The target is an HMA domain-containing protein from a Candidatus Dojkabacteria bacterium.

Target sequence: MEKTIKVNGMHCNACVMLIRIELEENGFEKNIDSINLLEDNKGQVKVINIKDEDETKIISLINNLDNYEVI

Starting nanobody, numbered sequentially along the chain: QVQLVESGGGLVQPGGSLRLSCAASGFTGIILAMGWYRQAPGKQRELVARFRILAGNQYADSVKGRFTISGDNAKNTVYLQMNSLKPEDTAVYYCNAYNTRDLNTYKYDQYWGQGTQVTVSS

Folding the sequences together gives this model.
């Protein structure tokens, strides 16, 4: 399954890397298709080959970073 | 050359306090995160606390409310204030850092210090 997750609070390449590190440390390295900056301090995380329960877990990991909010 | 240098370990009585420091030098990229892991004899290394430049701090459940991590960006240094120490906190404490290799390709490297012993005993 493929999902695009929209994220508020992303405004630089370091934000992309911090989210990437968090996902990789929690076993989702092979599931990251891309993490990209968008306009207005937003970004998107595209994930592949995930189950429905993995989407909820990924959203929680991003939100628990505190400076970022899944939209 | 890249170095992470821990200091501040030692022997302390239960209920006491220690402050660990980790100074980073020789890094050419951006240090994205610095933190502390610990390993007691016969146990796996575990995350204790992590300071991140653009995200919230992270703590193991076993240390929440007792330990505080803080960073000094001007010195590339993180501190771990350890209060209300217990015998189960006895371990070698290792500094860890994530540093950028290439911001444009989102590559990073992970680095480890050599460790500092913390012993909580009467």
């Amino acid at each position: 399954m493929e999902k695009t997750i929209k994220v508020n609070g992303m405004h630089c390449n370091a934000c992309v890397m911090l989210i990437r590190i968090e996902l990789e440390e929690n076993g989702f390295e092979k599931n990251i298709d891309s993490i990209n900056l968008l306009e207005d301090n937003k970004g998107q995380v595209k994930v592949i080959n995930i189950k429905d329960e993995d989407e909820t877990k990924i959203i929680s990991l991003i939100n628990n970073l505190d400076n970022y909010e899944v939209i | 050359q890249v170095q992470l240098v821990e200091s501040g370990g030692g022997l302390v009585q239960p209920g006491g306090s220690l402050r660990l420091s980790c100074a980073a030098s020789g890094f050419t990229g951006i240090i994205l995160a610095m933190g502390w892991y610990r390993q007691a004899p016969g146990k796996q290394r575990e995350l204790v606390a992590r300071f991140r430049i653009l995200a919230g701090n992270q703590y193991a459940d076993s240390v929440k409310g007792r330990f505080t991590i803080s960073g000094d960006n001007a010195k590339n240094t993180v501190y771990l204030q350890m209060n209300s120490l217990k015998p189960e906190d006895t371990a070698v404490y290792y500094c860890n850092a994530y540093n950028t290799r290439d911001l444009n390709t989102y590559k990073y490297d992970q680095y480890w210090g050599q460790g500092t012993q913390v012993t909580v005993s009467s």

Every structure and binding outcome described here comes from computational prediction, not from measurement.

## Candidate 1

I53F+Y108V is predicted to bind much worse than the starting nanobody. In the starting design, I53 in CDR2 only grazes target L18, while Y108 in CDR3 lies against target M17 and I21 and hydrogen-bonds to E24. The variant cannot be placed reliably on the target. Valine lacks tyrosine's reach and hydroxyl, a plausible cause, though I53F may contribute.

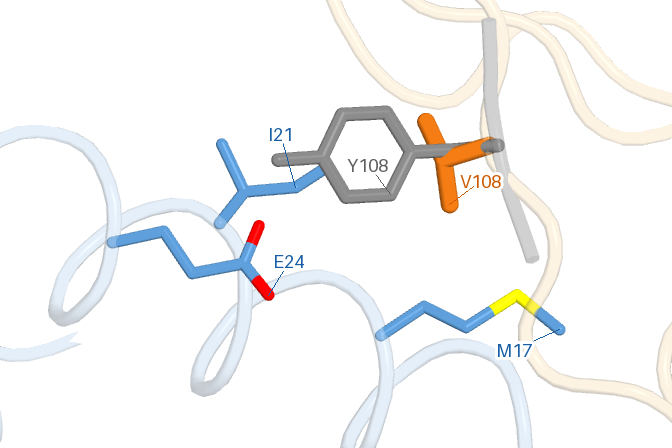
Y108V beside target M17, I21 and E24, with the old side chain gray, the new one orange and target residues blue. Throughout, dashed lines are the polar contacts of just the one model drawn; the text counts only contacts that most of the models share.

## Candidate 2

Y98F, in CDR3, is favored by the calculation. The ring still rests on target I21 and E25 but gives up its hydrogen bond to E25, and binder L32 gains contact with target I21. That bond may not have repaid the cost of stripping water from the hydroxyl. This candidate becomes the current lead.

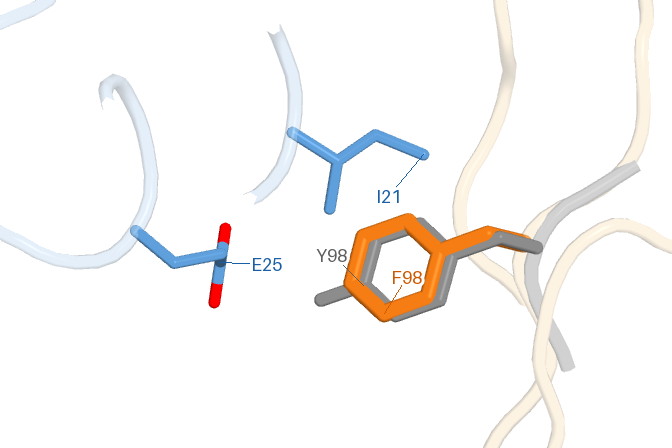
Y98F with target I21 and E25.

## Candidate 3

For A55W, in CDR2, the predicted effect is strongly negative. Alanine's methyl group sits against target L65, and with tryptophan no dependable binding arrangement emerges. The site probably has too little room for an indole ring.

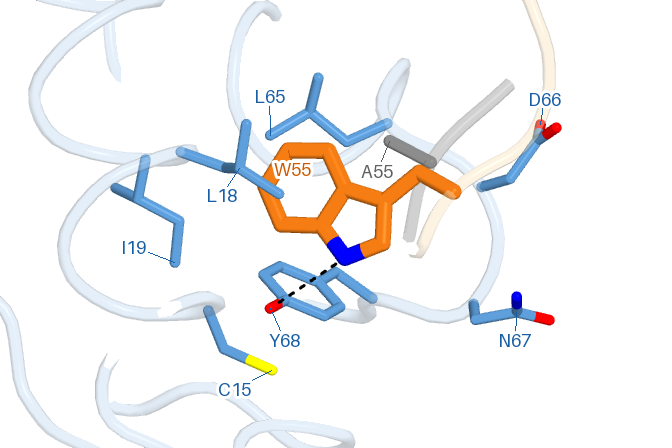
A55W among target L18, L65, D66, N67 and Y68.

## Candidate 4

With L54F+L103Y, predicted binding is essentially unchanged. In CDR2, F54 trades contact with target L18 for C12 and A14, keeping the backbone hydrogen bonds to N67 and Y68. In CDR3, Y103 stays on target N13, adds a hydrogen bond to its backbone and reaches A14 and M17, while binder Y108 loses its packing against target E24. The added contacts bring no net benefit, and neither substitution is kept.

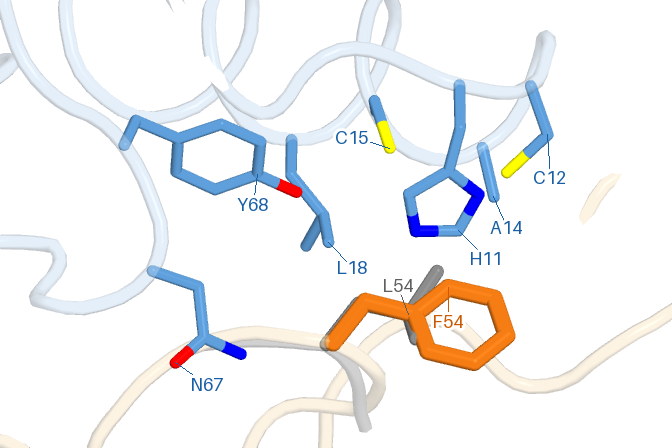
L54F near target C12, A14, L18, N67 and Y68.

## Candidate 5

The CDR3 pair Y106E+Y108H is strongly disfavored by the calculation. Binder Y106 covers target N13, V16 and M17, whereas E106 leaves them for a salt bridge with target R20. Binder H108 retains target I21 and the hydrogen bond to E24 but loses M17. A charge pair seems a poor replacement for covering this largely nonpolar patch, although the two effects cannot be separated.

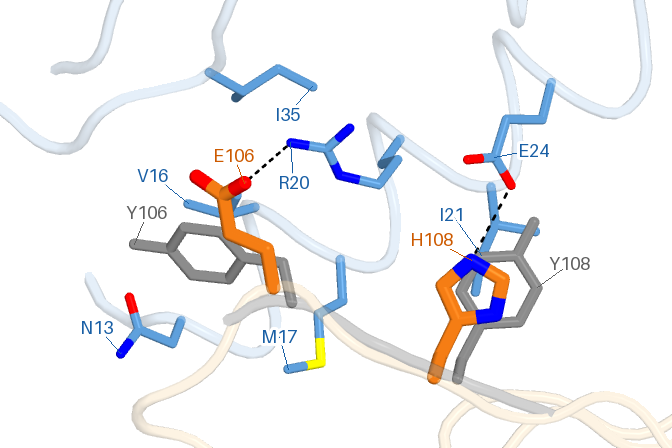
Y106E+Y108H with target N13, V16, M17, R20, I21 and E24.

## Candidate 6

T100W+Y106L, both in CDR3, is predicted to bind better. Where T100 touches only target M17, W100 spans N13, A14 and M17, and L106 keeps the tyrosine's contacts with target N13, V16 and M17. Binder L54 and L103 stop packing against target L18 and N13, respectively. Broader coverage of the helix by the indole may explain the gain, but neither substitution is tested alone. Both enter the current lead.

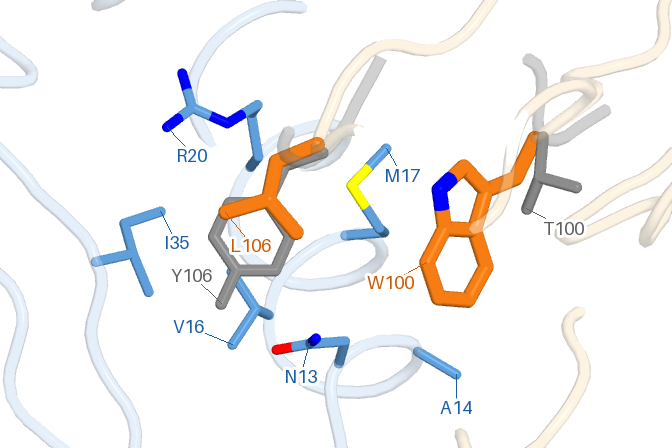
T100W+Y106L beside target N13, A14, V16 and M17.

## Candidate 7

G56S, in CDR2, is predicted to be harmless, with no clear benefit. Serine preserves glycine's main-chain hydrogen bond with target L65, adds hydrogen bonds to the L65 backbone and D66, and rests against D66. Binder L32 loses target A14. The new polar bonds may do little more than replace bonds to water, and the current lead stays as it is.

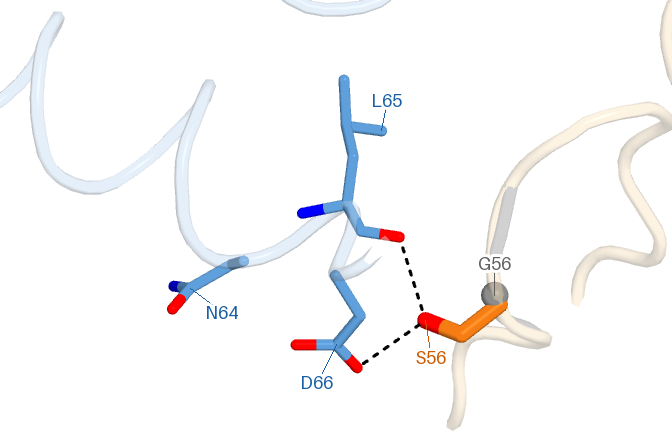
G56S next to target N64, L65 and D66.

## Candidate 8

Predicted binding is reduced by F98Y+W100T, which restores two starting residues. Y98 regains its hydrogen bond to target E25, while T100 keeps target M17 but no longer reaches N13 or A14. Binder L103 picks up those two residues, and binder L106 loses target M17. The result supports retaining F98 and W100 without showing which matters more.

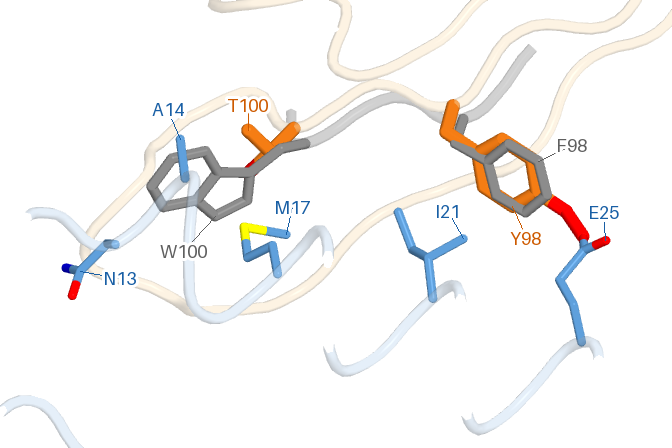
F98Y+W100T with target N13, A14, M17, I21 and E25.

## Candidate 9

R52Y, in CDR2, has a roughly neutral predicted effect. Tyrosine keeps arginine's contacts with target L18 and L65, adds packing against I21 and E22, and replaces the E22 salt bridge with a hydrogen bond. Binder R50 takes over that salt bridge. However, backbone hydrogen bonds from binder L54 to target Y68 and from binder G56 to target L65 disappear. Gains and losses appear to cancel, and the current lead stands.

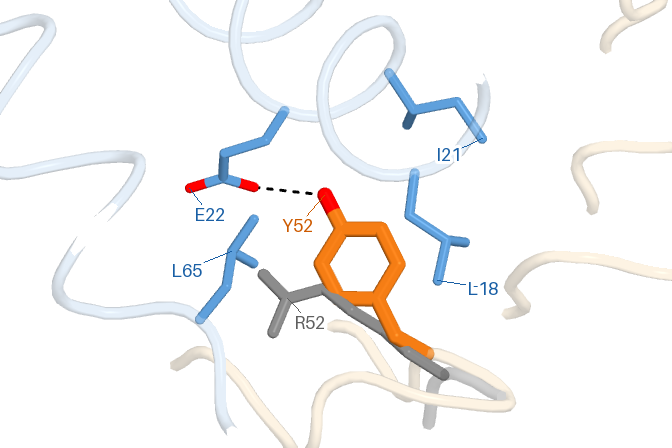
R52Y among target L18, I21, E22 and L65.

## Candidate 10

R52D+G56R is predicted to be very harmful. D52 still touches target L18 but loses L65 and the salt bridge to E22, while R56 reaches target D66 and Y68 and gives up the main-chain bond with L65. Binder L54 also loses its backbone bonds to target N67 and Y68. Repulsion between acidic side chains and added bulk in CDR2 could both unsettle the loop.

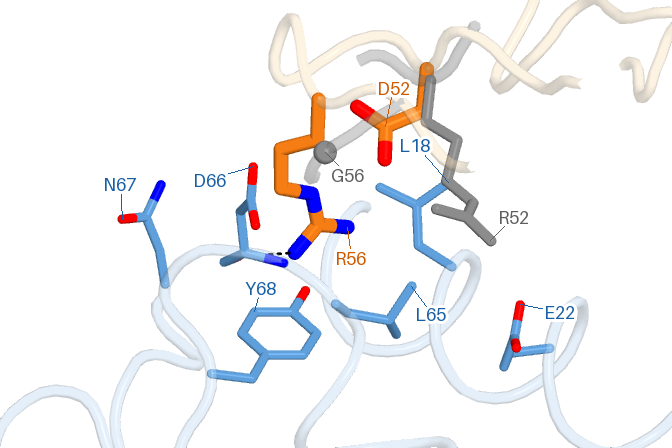
R52D+G56R with target L18, E22, L65, D66 and Y68.

## Candidate 11

The calculation strongly disfavors R50L+F98W. In the current lead, R50 in CDR2 forms a salt bridge with target E25, and binder F98 lies against target I21 and E25. The variant yields no trustworthy complex. Leucine cannot supply the charge and tryptophan may crowd the helix, so either could be responsible.

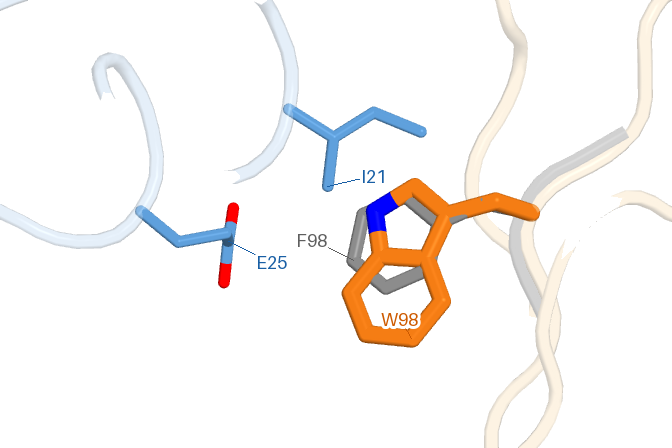
F98W, laid onto the current lead's pose, with target I21 and E25.

## Candidate 12

With R50E alone, predicted binding is greatly reduced. The salt bridge to target E25 vanishes, and glutamate finds no lasting partner on the target. Binder A55 and G56 also lose their hold on target L65. Target E22 and E25 make this surface acidic, so it likely attracts arginine and repels glutamate.

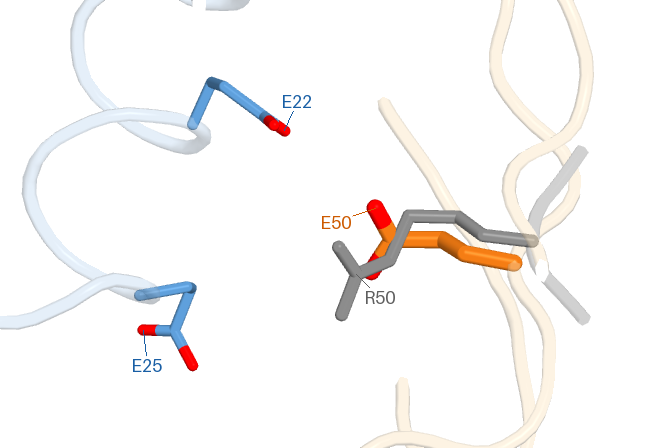
R50E near target E22 and E25.

## Candidate 13

L106M+Y108E is predicted to bind far worse. Binder L106 covers target N13, V16 and M17, and binder Y108 lies across target M17, R20, I21 and E24. The variant's position is too uncertain to assign contacts. Methionine is a fairly conservative replacement, so suspicion falls more on glutamate, which removes the ring and would bring a negative charge near target E24.

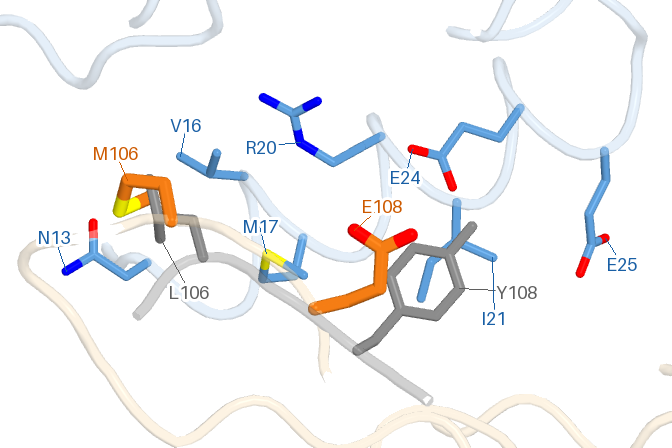
L106M+Y108E with target V16, M17, R20, I21 and E24.

## Candidate 14

The predicted effect of L32V+L54F is strongly negative. In CDR1, L32 touches target A14, M17 and I21, whereas the shorter valine meets only L18. Binder F54 adds target C12 and A14 and keeps the backbone bonds to N67 and Y68. Because L54F is tolerated in candidate 4, lost reach at position 32 is the likelier cause, though the backgrounds differ.

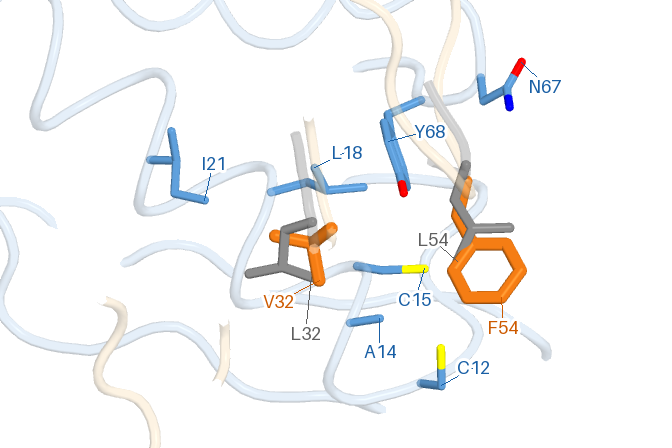
L32V+L54F among target C12, A14, L18, I21, N67 and Y68.

## Candidate 15

R50V+L54T is heavily disfavored by the calculation. V50 loses the salt bridge to target E25 and makes no persistent contact. T54 keeps the backbone bond to target N67 and still hydrogen-bonds to Y68, but binder G56 loses its bond with target L65. The outcome fits a need for positive charge at position 50, without clearing L54T.

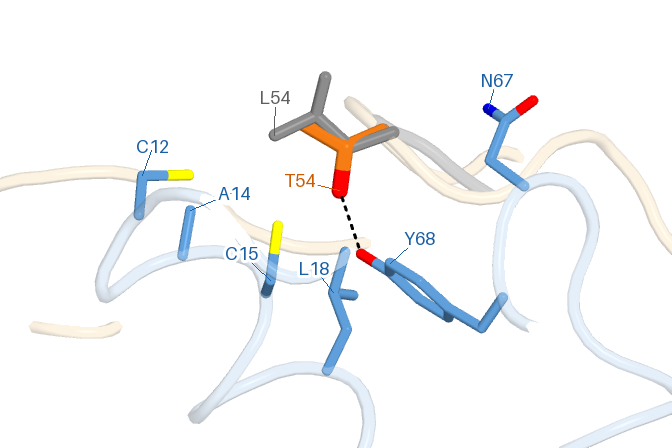
L54T beside target A14, L18, N67 and Y68.

## Candidate 16

Predicted binding is sharply reduced with I53W+W100N. Binder I53 only brushes target L18, while W100 covers target N13, A14 and M17. No reliable complex is modelled for the variant. Asparagine would offer much less nonpolar surface, and tryptophan at position 53 might distort CDR2, but their roles remain unresolved.

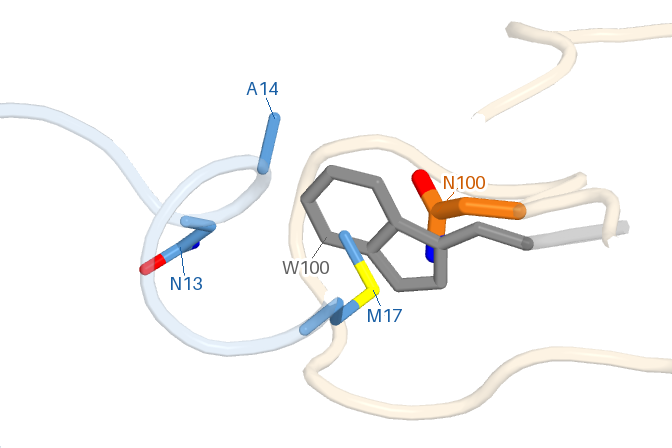
W100N with target N13, A14 and M17.

## Candidate 17

Y108W is predicted to be very harmful. Tyrosine fits against target M17, R20 and I21 while hydrogen-bonding to E24, and with tryptophan the nanobody has no well-defined placement. This single substitution suggests that an aromatic ring is not enough, and that tyrosine's shape, its hydroxyl or both matter.

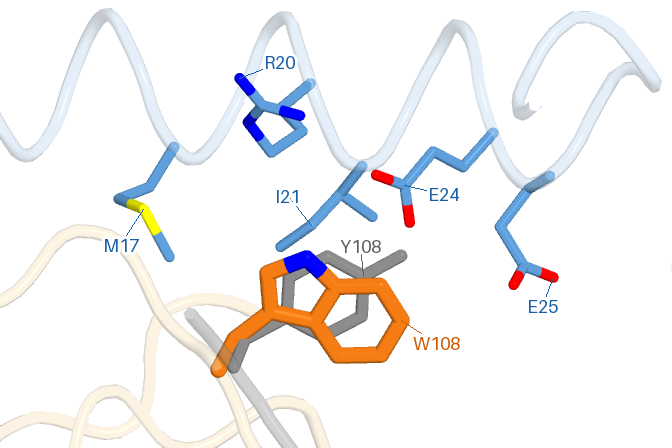
Y108W near target M17, R20, I21 and E24.

## Candidate 18

L106I+Y108N is predicted to bind much worse. The current lead's L106 and Y108 together cover the target helix from N13 to E24, and the variant gives no dependable structure for comparison. Asparagine is probably too short and polar to replace tyrosine, in line with the other substitutions at 108, though isoleucine's branching may also fit poorly.

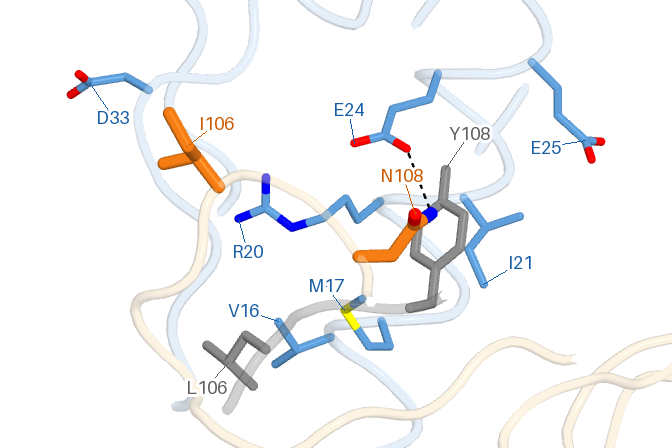
L106I+Y108N with target V16, M17, R20, I21 and E24.

## Candidate 19

With R52Y+G56S, predicted binding is improved. Y52 lies against target L18, I21, E22 and L65 and hydrogen-bonds to E22, while binder R50 takes over the E22 salt bridge. S56 bonds to target L65 and D66, and the backbone bonds lost with R52Y alone now survive. Each substitution is about neutral separately, so serine may hold CDR2 in place and let tyrosine's wider packing pay off. Both are carried forward.

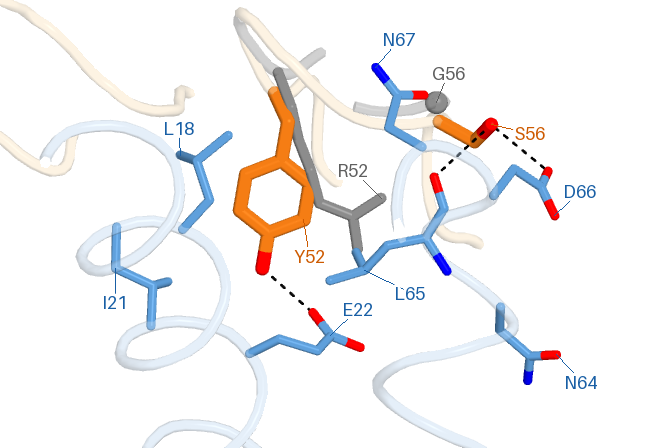
R52Y+G56S among target L18, I21, E22, L65 and D66.

## Final design

Candidate 19 is the best design overall. It carries R52Y+G56S+Y98F+T100W+Y106L, has a confidently modelled interface and is predicted to bind far better than the starting nanobody.

Final sequence: QVQLVESGGGLVQPGGSLRLSCAASGFTGIILAMGWYRQAPGKQRELVARFYILASNQYADSVKGRFTISGDNAKNTVYLQMNSLKPEDTAVYYCNAFNWRDLNTLKYDQYWGQGTQVTVSS

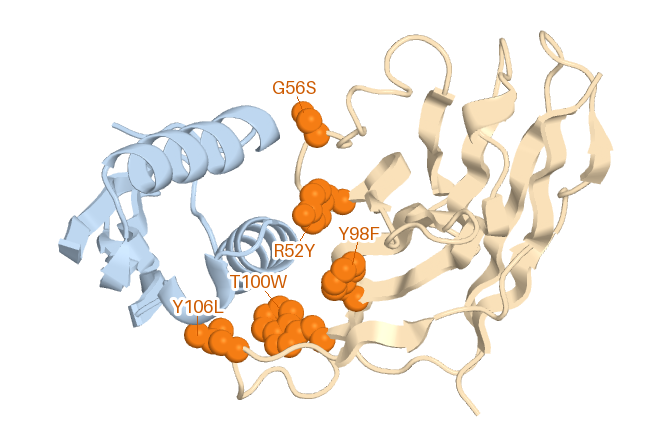
The whole final complex, with the target pale blue, the binder pale orange and side chains that differ from the start as orange spheres.

## What the target wants

The predictions favor broad nonpolar coverage of the target's helical face around A14, V16, M17, L18 and I21. The binder supplies it with leucines at 32 and 106, phenylalanine at 98 and tryptophan at 100, though only F98 is supported by a single substitution. Tyrosine is favored at 108, where it joins this packing and hydrogen-bonds to target E24.

At target E22 and E25, the predictions favor a positive charge from binder R50. Along target L65 to Y68, they favor a close-fitting CDR2, with backbone hydrogen bonds at 54 and 56, a small side chain at 55, and Y52 paired with S56.

The clearest things to avoid in the binder are negative charge at 50, great bulk at 55 and replacement of Y108, even by tryptophan. On evidence from paired substitutions only, the predictions also disfavor a nonpolar residue at 50, aspartate at 52 with arginine at 56, large aromatics at 53, and smaller side chains at 32 or 100.